# Nanobody mutations at the interface with a DUF4406 domain-containing protein

The target was a DUF4406 domain-containing protein from Eubacteriales.

Target sequence: MTQTKGVVYLAGPISSNLDGYQREFSIARELVRGAGYTTVDSTFLPLGLKENDYMRISLAVLEAADTVVALKGWTHSQGAQIEWAYAQRTGKRRLTLAQFCEENNILNAPEDTEVGKREKAG

Starting nanobody, numbered sequentially along the chain: QVKLEESGGGLVQAGGSLRLSCAASGSTSSISVTGWFRQAPGKEREFVADILRVSGTKYYADSVKGRFTIYRDNYKNTVYLQMNSLKPEDTAVYYCNARDILREKEYWGQGTQVTVSS

In silico complex, binder last:
């Protein structure tokens, strides 16, 4: 599918979140793709590569994107921080996942504004 | 702002079944993802399963695929984990986890013990 709104690189912790990174990236992919974007990231790489190789490949993947979306915990990830700074230096758009969702009206359910609450049919 | 209450844990023989429940209260309509993690003694907490609110997409850890099923009851704001064919290796404290992406908040339950005897 070549008619998307653009390409988004997902930047987030992997090595510092080995037990949870796949879940974090899956959440982000679903939300960003659901808004009509193509996503790219480096989670296709096997674990156990050298740090320099991860970084080199990830920056090459990032070059394909128009926008970087930073995932939960990115400020504590050296790799994600480098990707963010690289995106800034190369003129790419940068958002957190929360900012992306707000901008695209994702997760803003209209019924949340009318919930009177405790008497709600339930 | 969101409270999670787990229930359904207990002692069961290998090969048996249990159903865990995670009931959410508070500002639950803002929750994007609900799931389960577990932690065995001396081990790190590991992902078990989750379900995304918008799509209903489900993800499972490889160690539980085919044995565990996650599902939601929207009327009760409750997410369930049906655990079948239980093994002693499934013994752990199971934690419910819920995520509000817009507010960048994450909520955890207190955990419920599951013990599988051989």

All structures and effects on binding were predicted by computer, and none was measured.

## CDR3 and CDR1 at the target's charged residues

The first mutant carried glutamate in place of Arg99 and aspartate in place of Glu106, both in CDR3, and the pair was predicted to disfavor binding. Arg99 had formed a salt bridge with the target's Glu24, despite lying near the positive Arg23 and Lys72. Glu99 joined Asp106 in pairing with Lys72 but faced a like charge in Glu24, and the binder shifted. The starting design remained the running best.

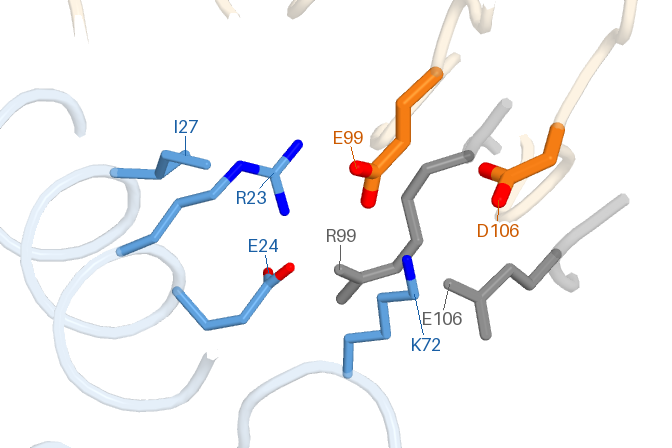
Glutamate in place of Arg99 and aspartate in place of Glu106 near target Arg23, Glu24 and Lys72, with old side chains gray, new ones orange and target residues blue. Dashes in these pictures mark polar contacts in a single prediction; the text counts only contacts that most of the models share.

Arginine in place of Ser30 in CDR1 and serine in place of Thr57 in CDR2 together enhanced predicted binding. Ser30 had lacked a stable contact, whereas Arg30 formed salt bridges with the target's Glu111 and Asp112, and the binder's Arg103 now paired with Asp112 too. Ser57 preserved the hydrogen bond to target Glu30. The new charge pairing was the likelier cause, though untested alone, and both mutations entered the running best.

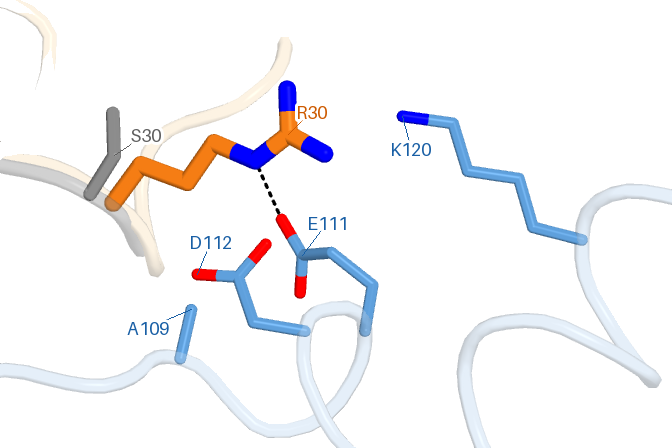
Arginine in place of Ser30, with target Glu111, Asp112 and Lys120.

With serine in place of Arg103 in CDR3, the binder was expected to grip the target far less tightly. The short, neutral side chain lost the salt bridge to target Asp112, and the binder's Arg30 and Ser29 lost their links to Asp112 and Glu111, respectively. Arg103 therefore seemed to support CDR1's hold on this acidic patch, and it was kept.

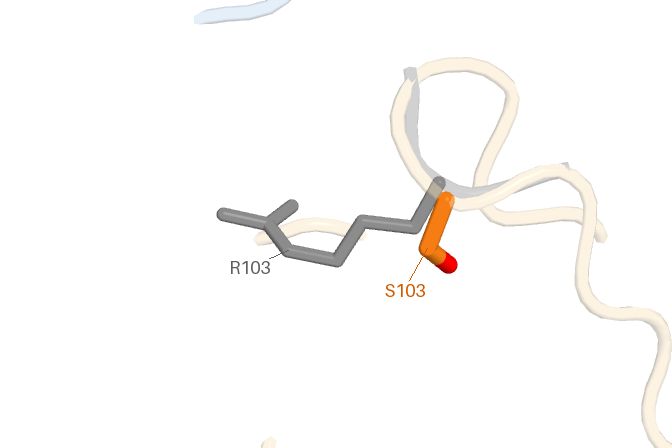
Serine in place of Arg103, with the old binder overlaid on the new pose and no target residue near enough to draw.

Combining isoleucine in place of Val33, threonine in place of Ser55, histidine in place of Leu102 and valine in place of Arg103 made modelled binding much worse. Ile33 reached the target's Ile27, Thr55 kept the hydrogen bond to Glu30, and His102 traded some packing for a hydrogen bond to target Glu102. Both binder arginines' bridges to Asp112 were again lost. Removing Arg103 could have sufficed to explain the decline, and the mutant was set aside.

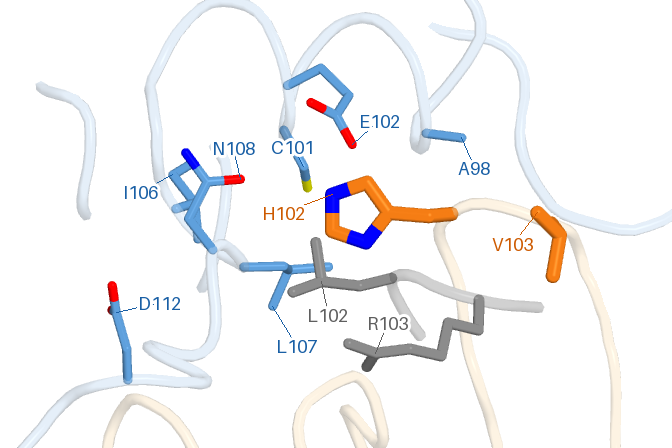
Histidine in place of Leu102 and valine in place of Arg103, with target Cys101, Glu102, Leu107 and Asp112.

## CDR1 and CDR2 along the target helix

Taken on its own, leucine in place of Val33 in CDR1 appeared to favor binding in the model. Valine had touched the target's Ile27 in the starting design but no longer did so reliably in the running best. The longer leucine restored that contact, presumably burying more nonpolar surface, and was carried forward.

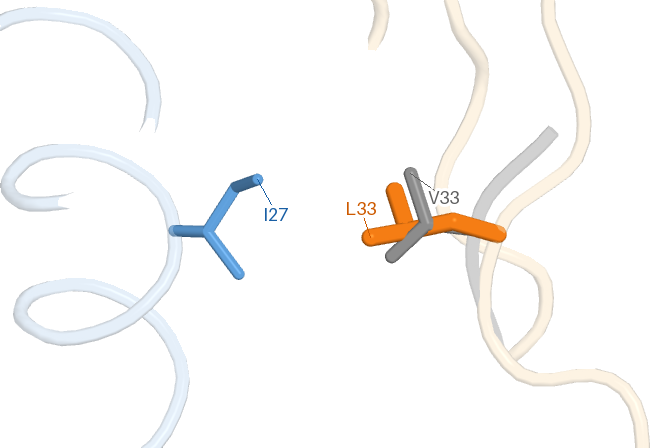
Leucine in place of Val33 beside target Ile27.

Isoleucine in place of Leu52 and leucine in place of Ser57, both in CDR2, diminished predicted binding. Ile52 only grazed the target's Glu30, against which leucine had rested, and Leu57 offered packing but no hydrogen bond. The binder's Tyr59 also lost its hydrogen bond to Glu30 and its contact with Ile27. The loop probably fitted the helix less closely, and neither mutation was kept.

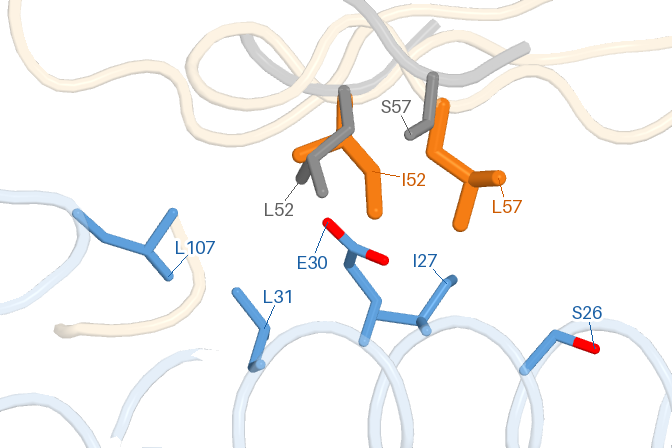
Isoleucine in place of Leu52 and leucine in place of Ser57, with target Ser26, Ile27 and Glu30.

The mutant with isoleucine in place of Arg103 and tryptophan in place of Glu106 was predicted to hold the target far less tightly. These CDR3 mutations removed the salt bridges to target Asp112 and Lys72, and the bulky tryptophan made only glancing contact in return. The binder's Phe47 and Tyr59 also lost packing on the helix. With Arg103 gone, tryptophan's share of the decline was unclear, and the running best stood.

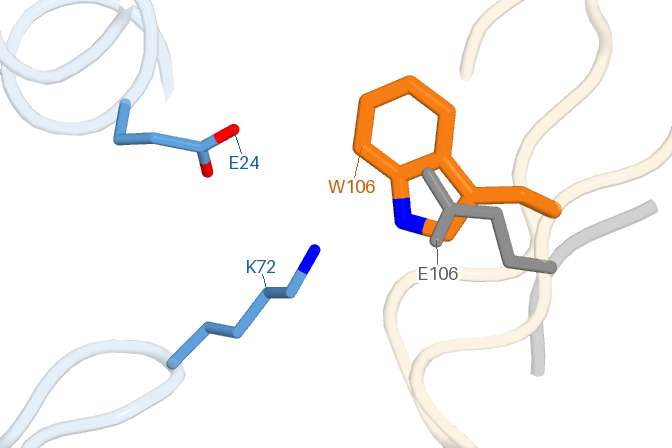
Tryptophan in place of Glu106 near target Glu24 and Lys72.

Given glutamine in place of Leu52 and glycine in place of Ser57, the binder was expected to bind worse. Gln52 gained a hydrogen bond to the target's Glu30, but Gly57 had no hydroxyl to offer, and the binder's Tyr59 again lost its hold on Ile27 and Glu30. The new bond apparently did not repay these losses, so Leu52 and Ser57 stayed.

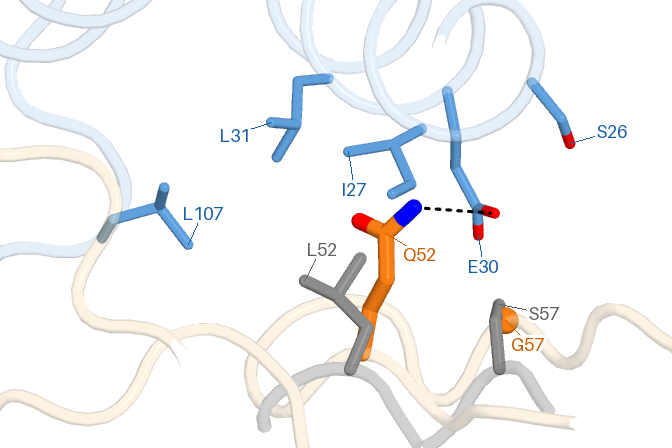
Glutamine in place of Leu52 and glycine in place of Ser57, with target Ile27, Glu30 and Leu31.

## Around target Leu107, Ile27 and Arg23

Together, threonine in place of Ser32, glycine in place of Leu33, glycine in place of Ser55 and glutamate in place of Leu102 strongly disfavored binding in the prediction. No reliable complex emerged, and the mutant was dropped. The glycines removed side chains that had engaged the target's Ile27 and Glu30, while the glutamate put a charge where leucine had lain against target Cys101, Glu102 and Leu107. Any of these changes could have contributed.

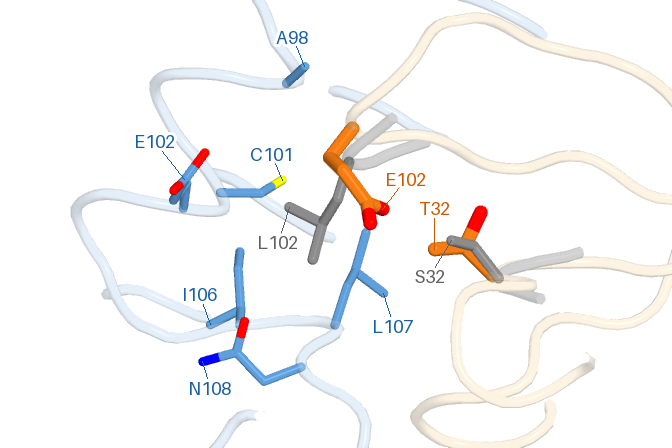
Glutamate in place of Leu102 and threonine in place of Ser32, overlaid on the earlier pose with target Cys101, Glu102 and Leu107.

Isoleucine in place of Val54 in CDR2 left computed binding essentially unaffected. Both branched, nonpolar side chains rested against the target's Leu107, and the extra carbon found no new partner. Val54 was retained.

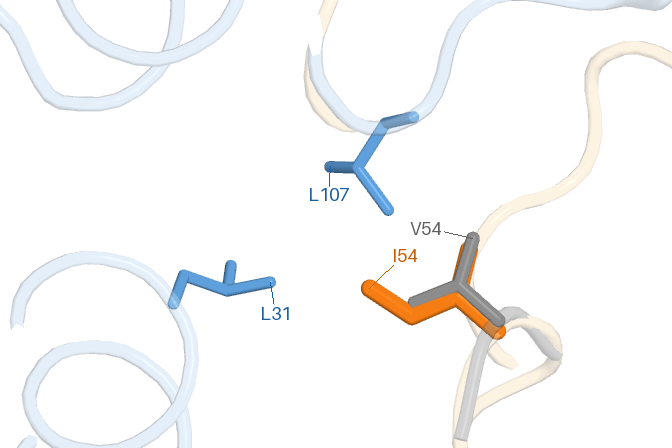
Isoleucine in place of Val54, with target Leu31 and Leu107.

The form with leucine in place of Ser32 and threonine in place of Arg99 had a much weaker predicted grip. Leu32 met the target's Leu31 instead of Leu107, and Thr99 gave up the salt bridge to Glu24. The binder shifted, losing its links from Ser29 to Glu111, Arg30 to Asp112 and Val54 to Leu107. Added bulk, lost charge or both may have displaced it, and the running best was unchanged.

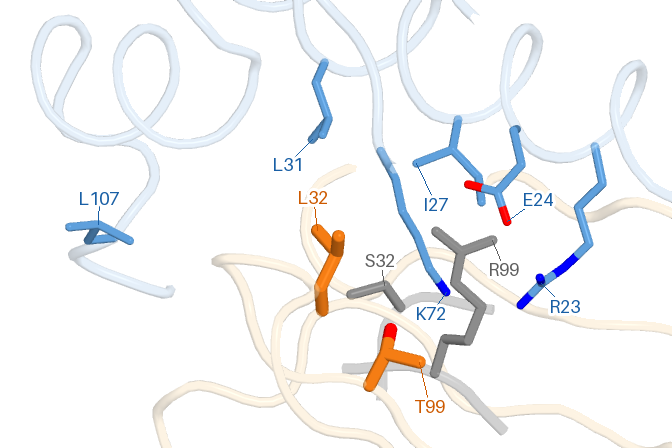
Threonine in place of Arg99 and leucine in place of Ser32, with target Glu24, Leu31 and Leu107.

With phenylalanine in place of Leu33 and valine in place of Asp50, the binder was expected to bind far worse. It could not be placed on the target with confidence and was not pursued. Valine could not reproduce the salt bridge from CDR2 to target Arg23, and phenylalanine may have been too large beside Ile27, but the two effects were not separated.

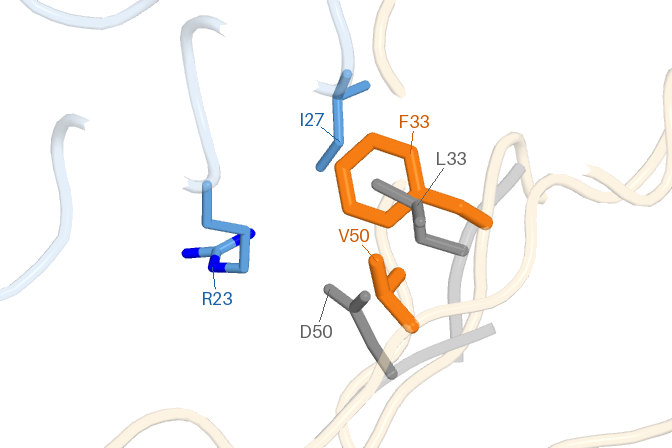
Phenylalanine in place of Leu33 and valine in place of Asp50, with target Arg23 and Ile27.

By itself, valine in place of Arg53 in CDR2 appeared roughly binding-neutral in the model. The hydrogen bond to the backbone of target Leu107 disappeared, while the binder's Leu52 gained contact with Leu31. Either the bond mattered little or the new packing offset it. Arg53 remained in the running best.

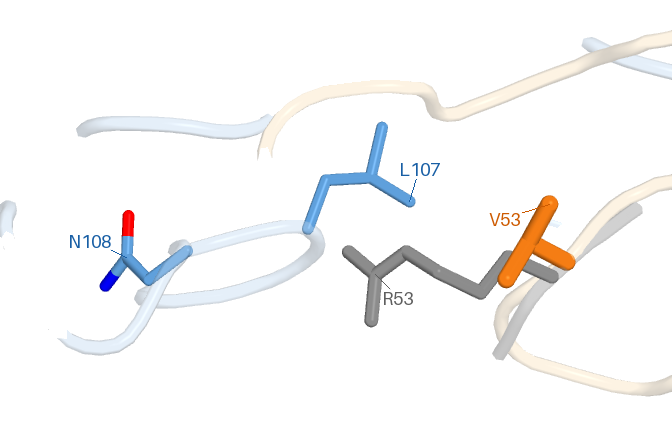
Valine in place of Arg53, with target Leu107 and Asn108.

Glycine in place of Ser29, proline in place of Arg30, glycine in place of Arg99 and valine in place of Ile101 greatly diminished predicted binding. The mutant gave no dependable pose and was discarded. It lacked the polar side chains that had engaged the target's Glu111, Asp112 and Glu24, and shortened the one lying against Leu97 and Leu107, so no single loss could be blamed.

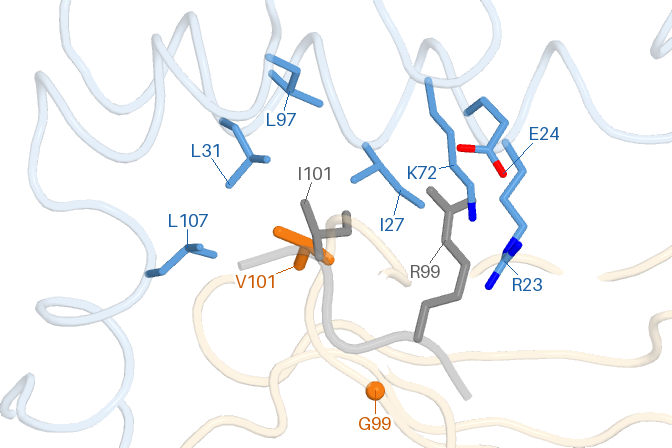
Valine in place of Ile101 and glycine in place of Arg99, with target Glu24, Leu97 and Leu107.

A binder bearing phenylalanine in place of Ser32, glutamate in place of Asp50, isoleucine in place of Tyr59 and lysine in place of Arg99 was predicted to grip far less tightly. Its position on the target was also uncertain, and it was set aside. Positions 50 and 99 kept their charges but changed shape. That change, a large ring near target Leu107, or the loss of tyrosine from the helix might each have contributed.

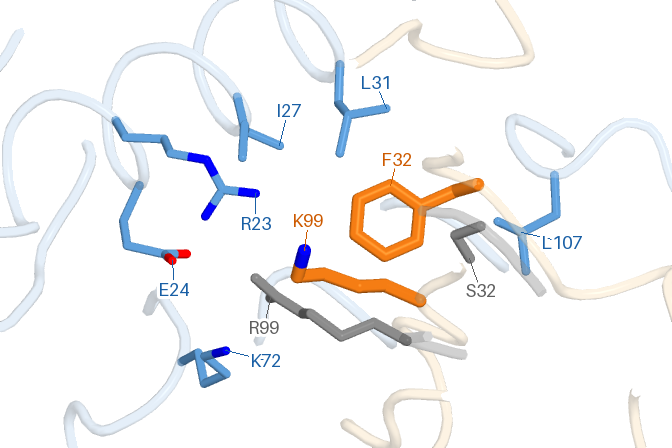
Lysine in place of Arg99 and phenylalanine in place of Ser32, with target Arg23, Glu24 and Leu107.

## Polar contacts and their neighbors

With tyrosine in place of Ser55 and tyrosine in place of Glu106, binding was computed to be far worse. Tyr55 spread over the target's Glu30, Leu31 and Gly34 without serine's hydrogen bond, and Tyr106 exchanged the salt bridge to Lys72 for a hydrogen bond and packing. The binder's Tyr59 lost contact with Ile27 and Glu30. Extra aromatic surface seemed a poor substitute for these interactions, and neither tyrosine was kept.

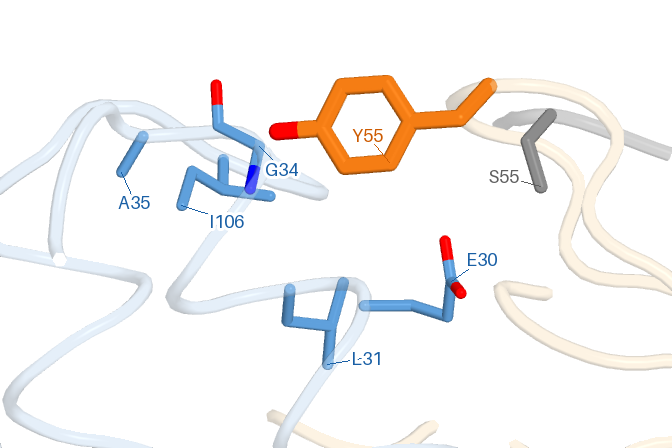
Tyrosine in place of Ser55, with target Glu30, Leu31 and Gly34.

Taken alone, glutamate in place of Arg99 was predicted to disfavor binding. It exchanged the salt bridge to target Glu24 for one to Lys72 and removed arginine's like-charge neighbors, which might have seemed a good trade. Pairing with Glu24 was apparently worth more, perhaps because the binder's Glu106 already served Lys72. Arg99 stayed.

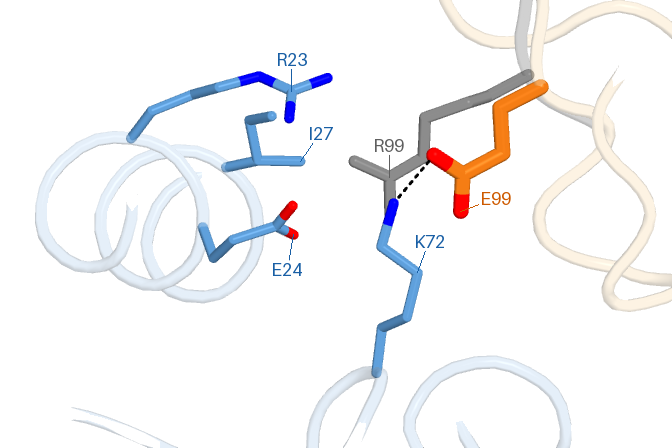
Glutamate in place of Arg99, with target Arg23, Glu24 and Lys72.

Aspartate in place of Arg30, methionine in place of Ser57, leucine in place of Tyr59 and threonine in place of Glu104 left predicted binding about the same. The binder lost Arg30's bridge to target Asp112, the hydrogen bonds from positions 57 and 59 to target Glu30, and most of its contact with Ala98. However, Met57 lay against Ile27 and Glu30, and Leu59 against Arg23, Ser26 and Ile27. Broader helix packing may have compensated, but the running best was not displaced.

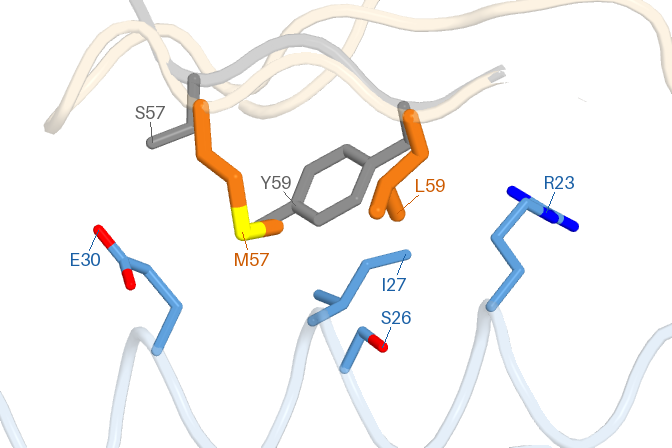
Leucine in place of Tyr59 and methionine in place of Ser57, with target Arg23, Ser26, Ile27 and Glu30.

The mutant with threonine in place of Ser29, leucine in place of Thr34, leucine in place of Lys58 and aspartate in place of Glu106 was expected to grip the target more tightly. In CDR1, Thr29 lost serine's hydrogen bond and only brushed the target's Ala109 and Glu111. Neither leucine made a stable target contact, and Asp106 kept the salt bridge to Lys72. The contacts did not explain the gain, and all four mutations were carried forward.

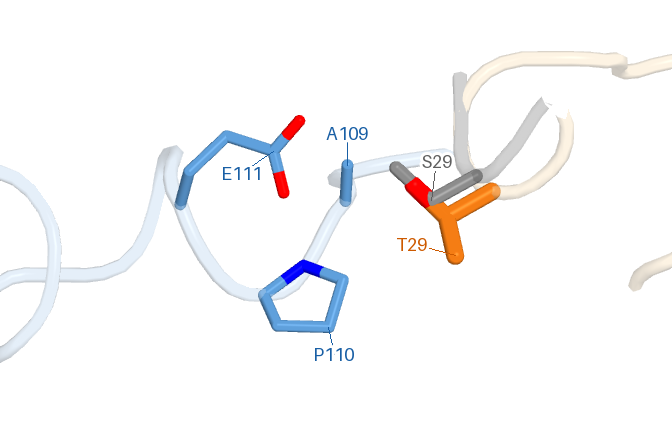
Threonine in place of Ser29, with target Ala109, Pro110 and Glu111.

## What the predictions favored at this target

That mutant was the best design overall, with a confidently modelled interface and far better predicted binding than the start. It had acquired Thr29, Arg30, Leu33, Leu34, Ser57, Leu58 and Asp106.

Final sequence: QVKLEESGGGLVQAGGSLRLSCAASGSTTRISLLGWFRQAPGKEREFVADILRVSGSLYYADSVKGRFTIYRDNYKNTVYLQMNSLKPEDTAVYYCNARDILREKDYWGQGTQVTVSS

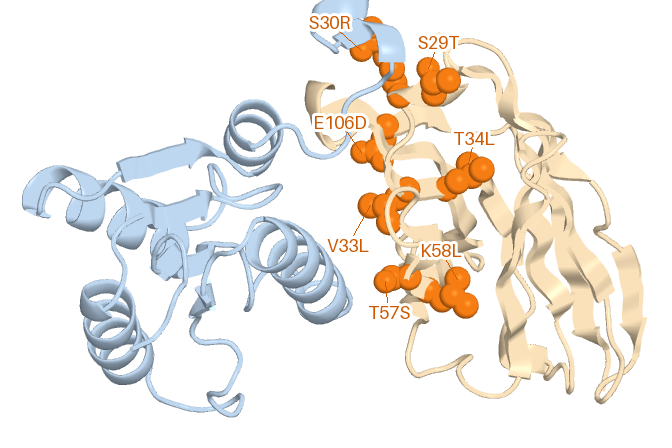
The final complex, with the target pale blue, the binder pale orange and side chains that differ from the start as orange spheres.

The predictions favored matching the target's charges: binder Asp50 opposite Arg23, Arg99 opposite Glu24, an acidic residue at 106 opposite Lys72, and arginines toward Asp112. Of those arginines, Arg30 proved replaceable alongside other mutations. Every mutant lacking Arg103 fared far worse, although its bridge was not among the final model's stable contacts.

Nonpolar surfaces were best met by medium-sized aliphatic side chains: binder Leu33 on target Ile27, Ile101 and Leu102 around Leu97, Cys101 and Leu107, and valine or isoleucine at 54 on Leu107. Along the helix, the favored design kept Leu52 and the hydroxyls of Ser55, Ser57 and Tyr59 at target Glu30, although methionine at 57 with leucine at 59 was tolerated in one combination.

The clearest changes to avoid were removing the binder's Arg103 and reversing the charge at 99. The predictions also weighed against bulky residues at binder positions 32, 55 and 106 and aromatic ones at 33, though these were tested only in combination.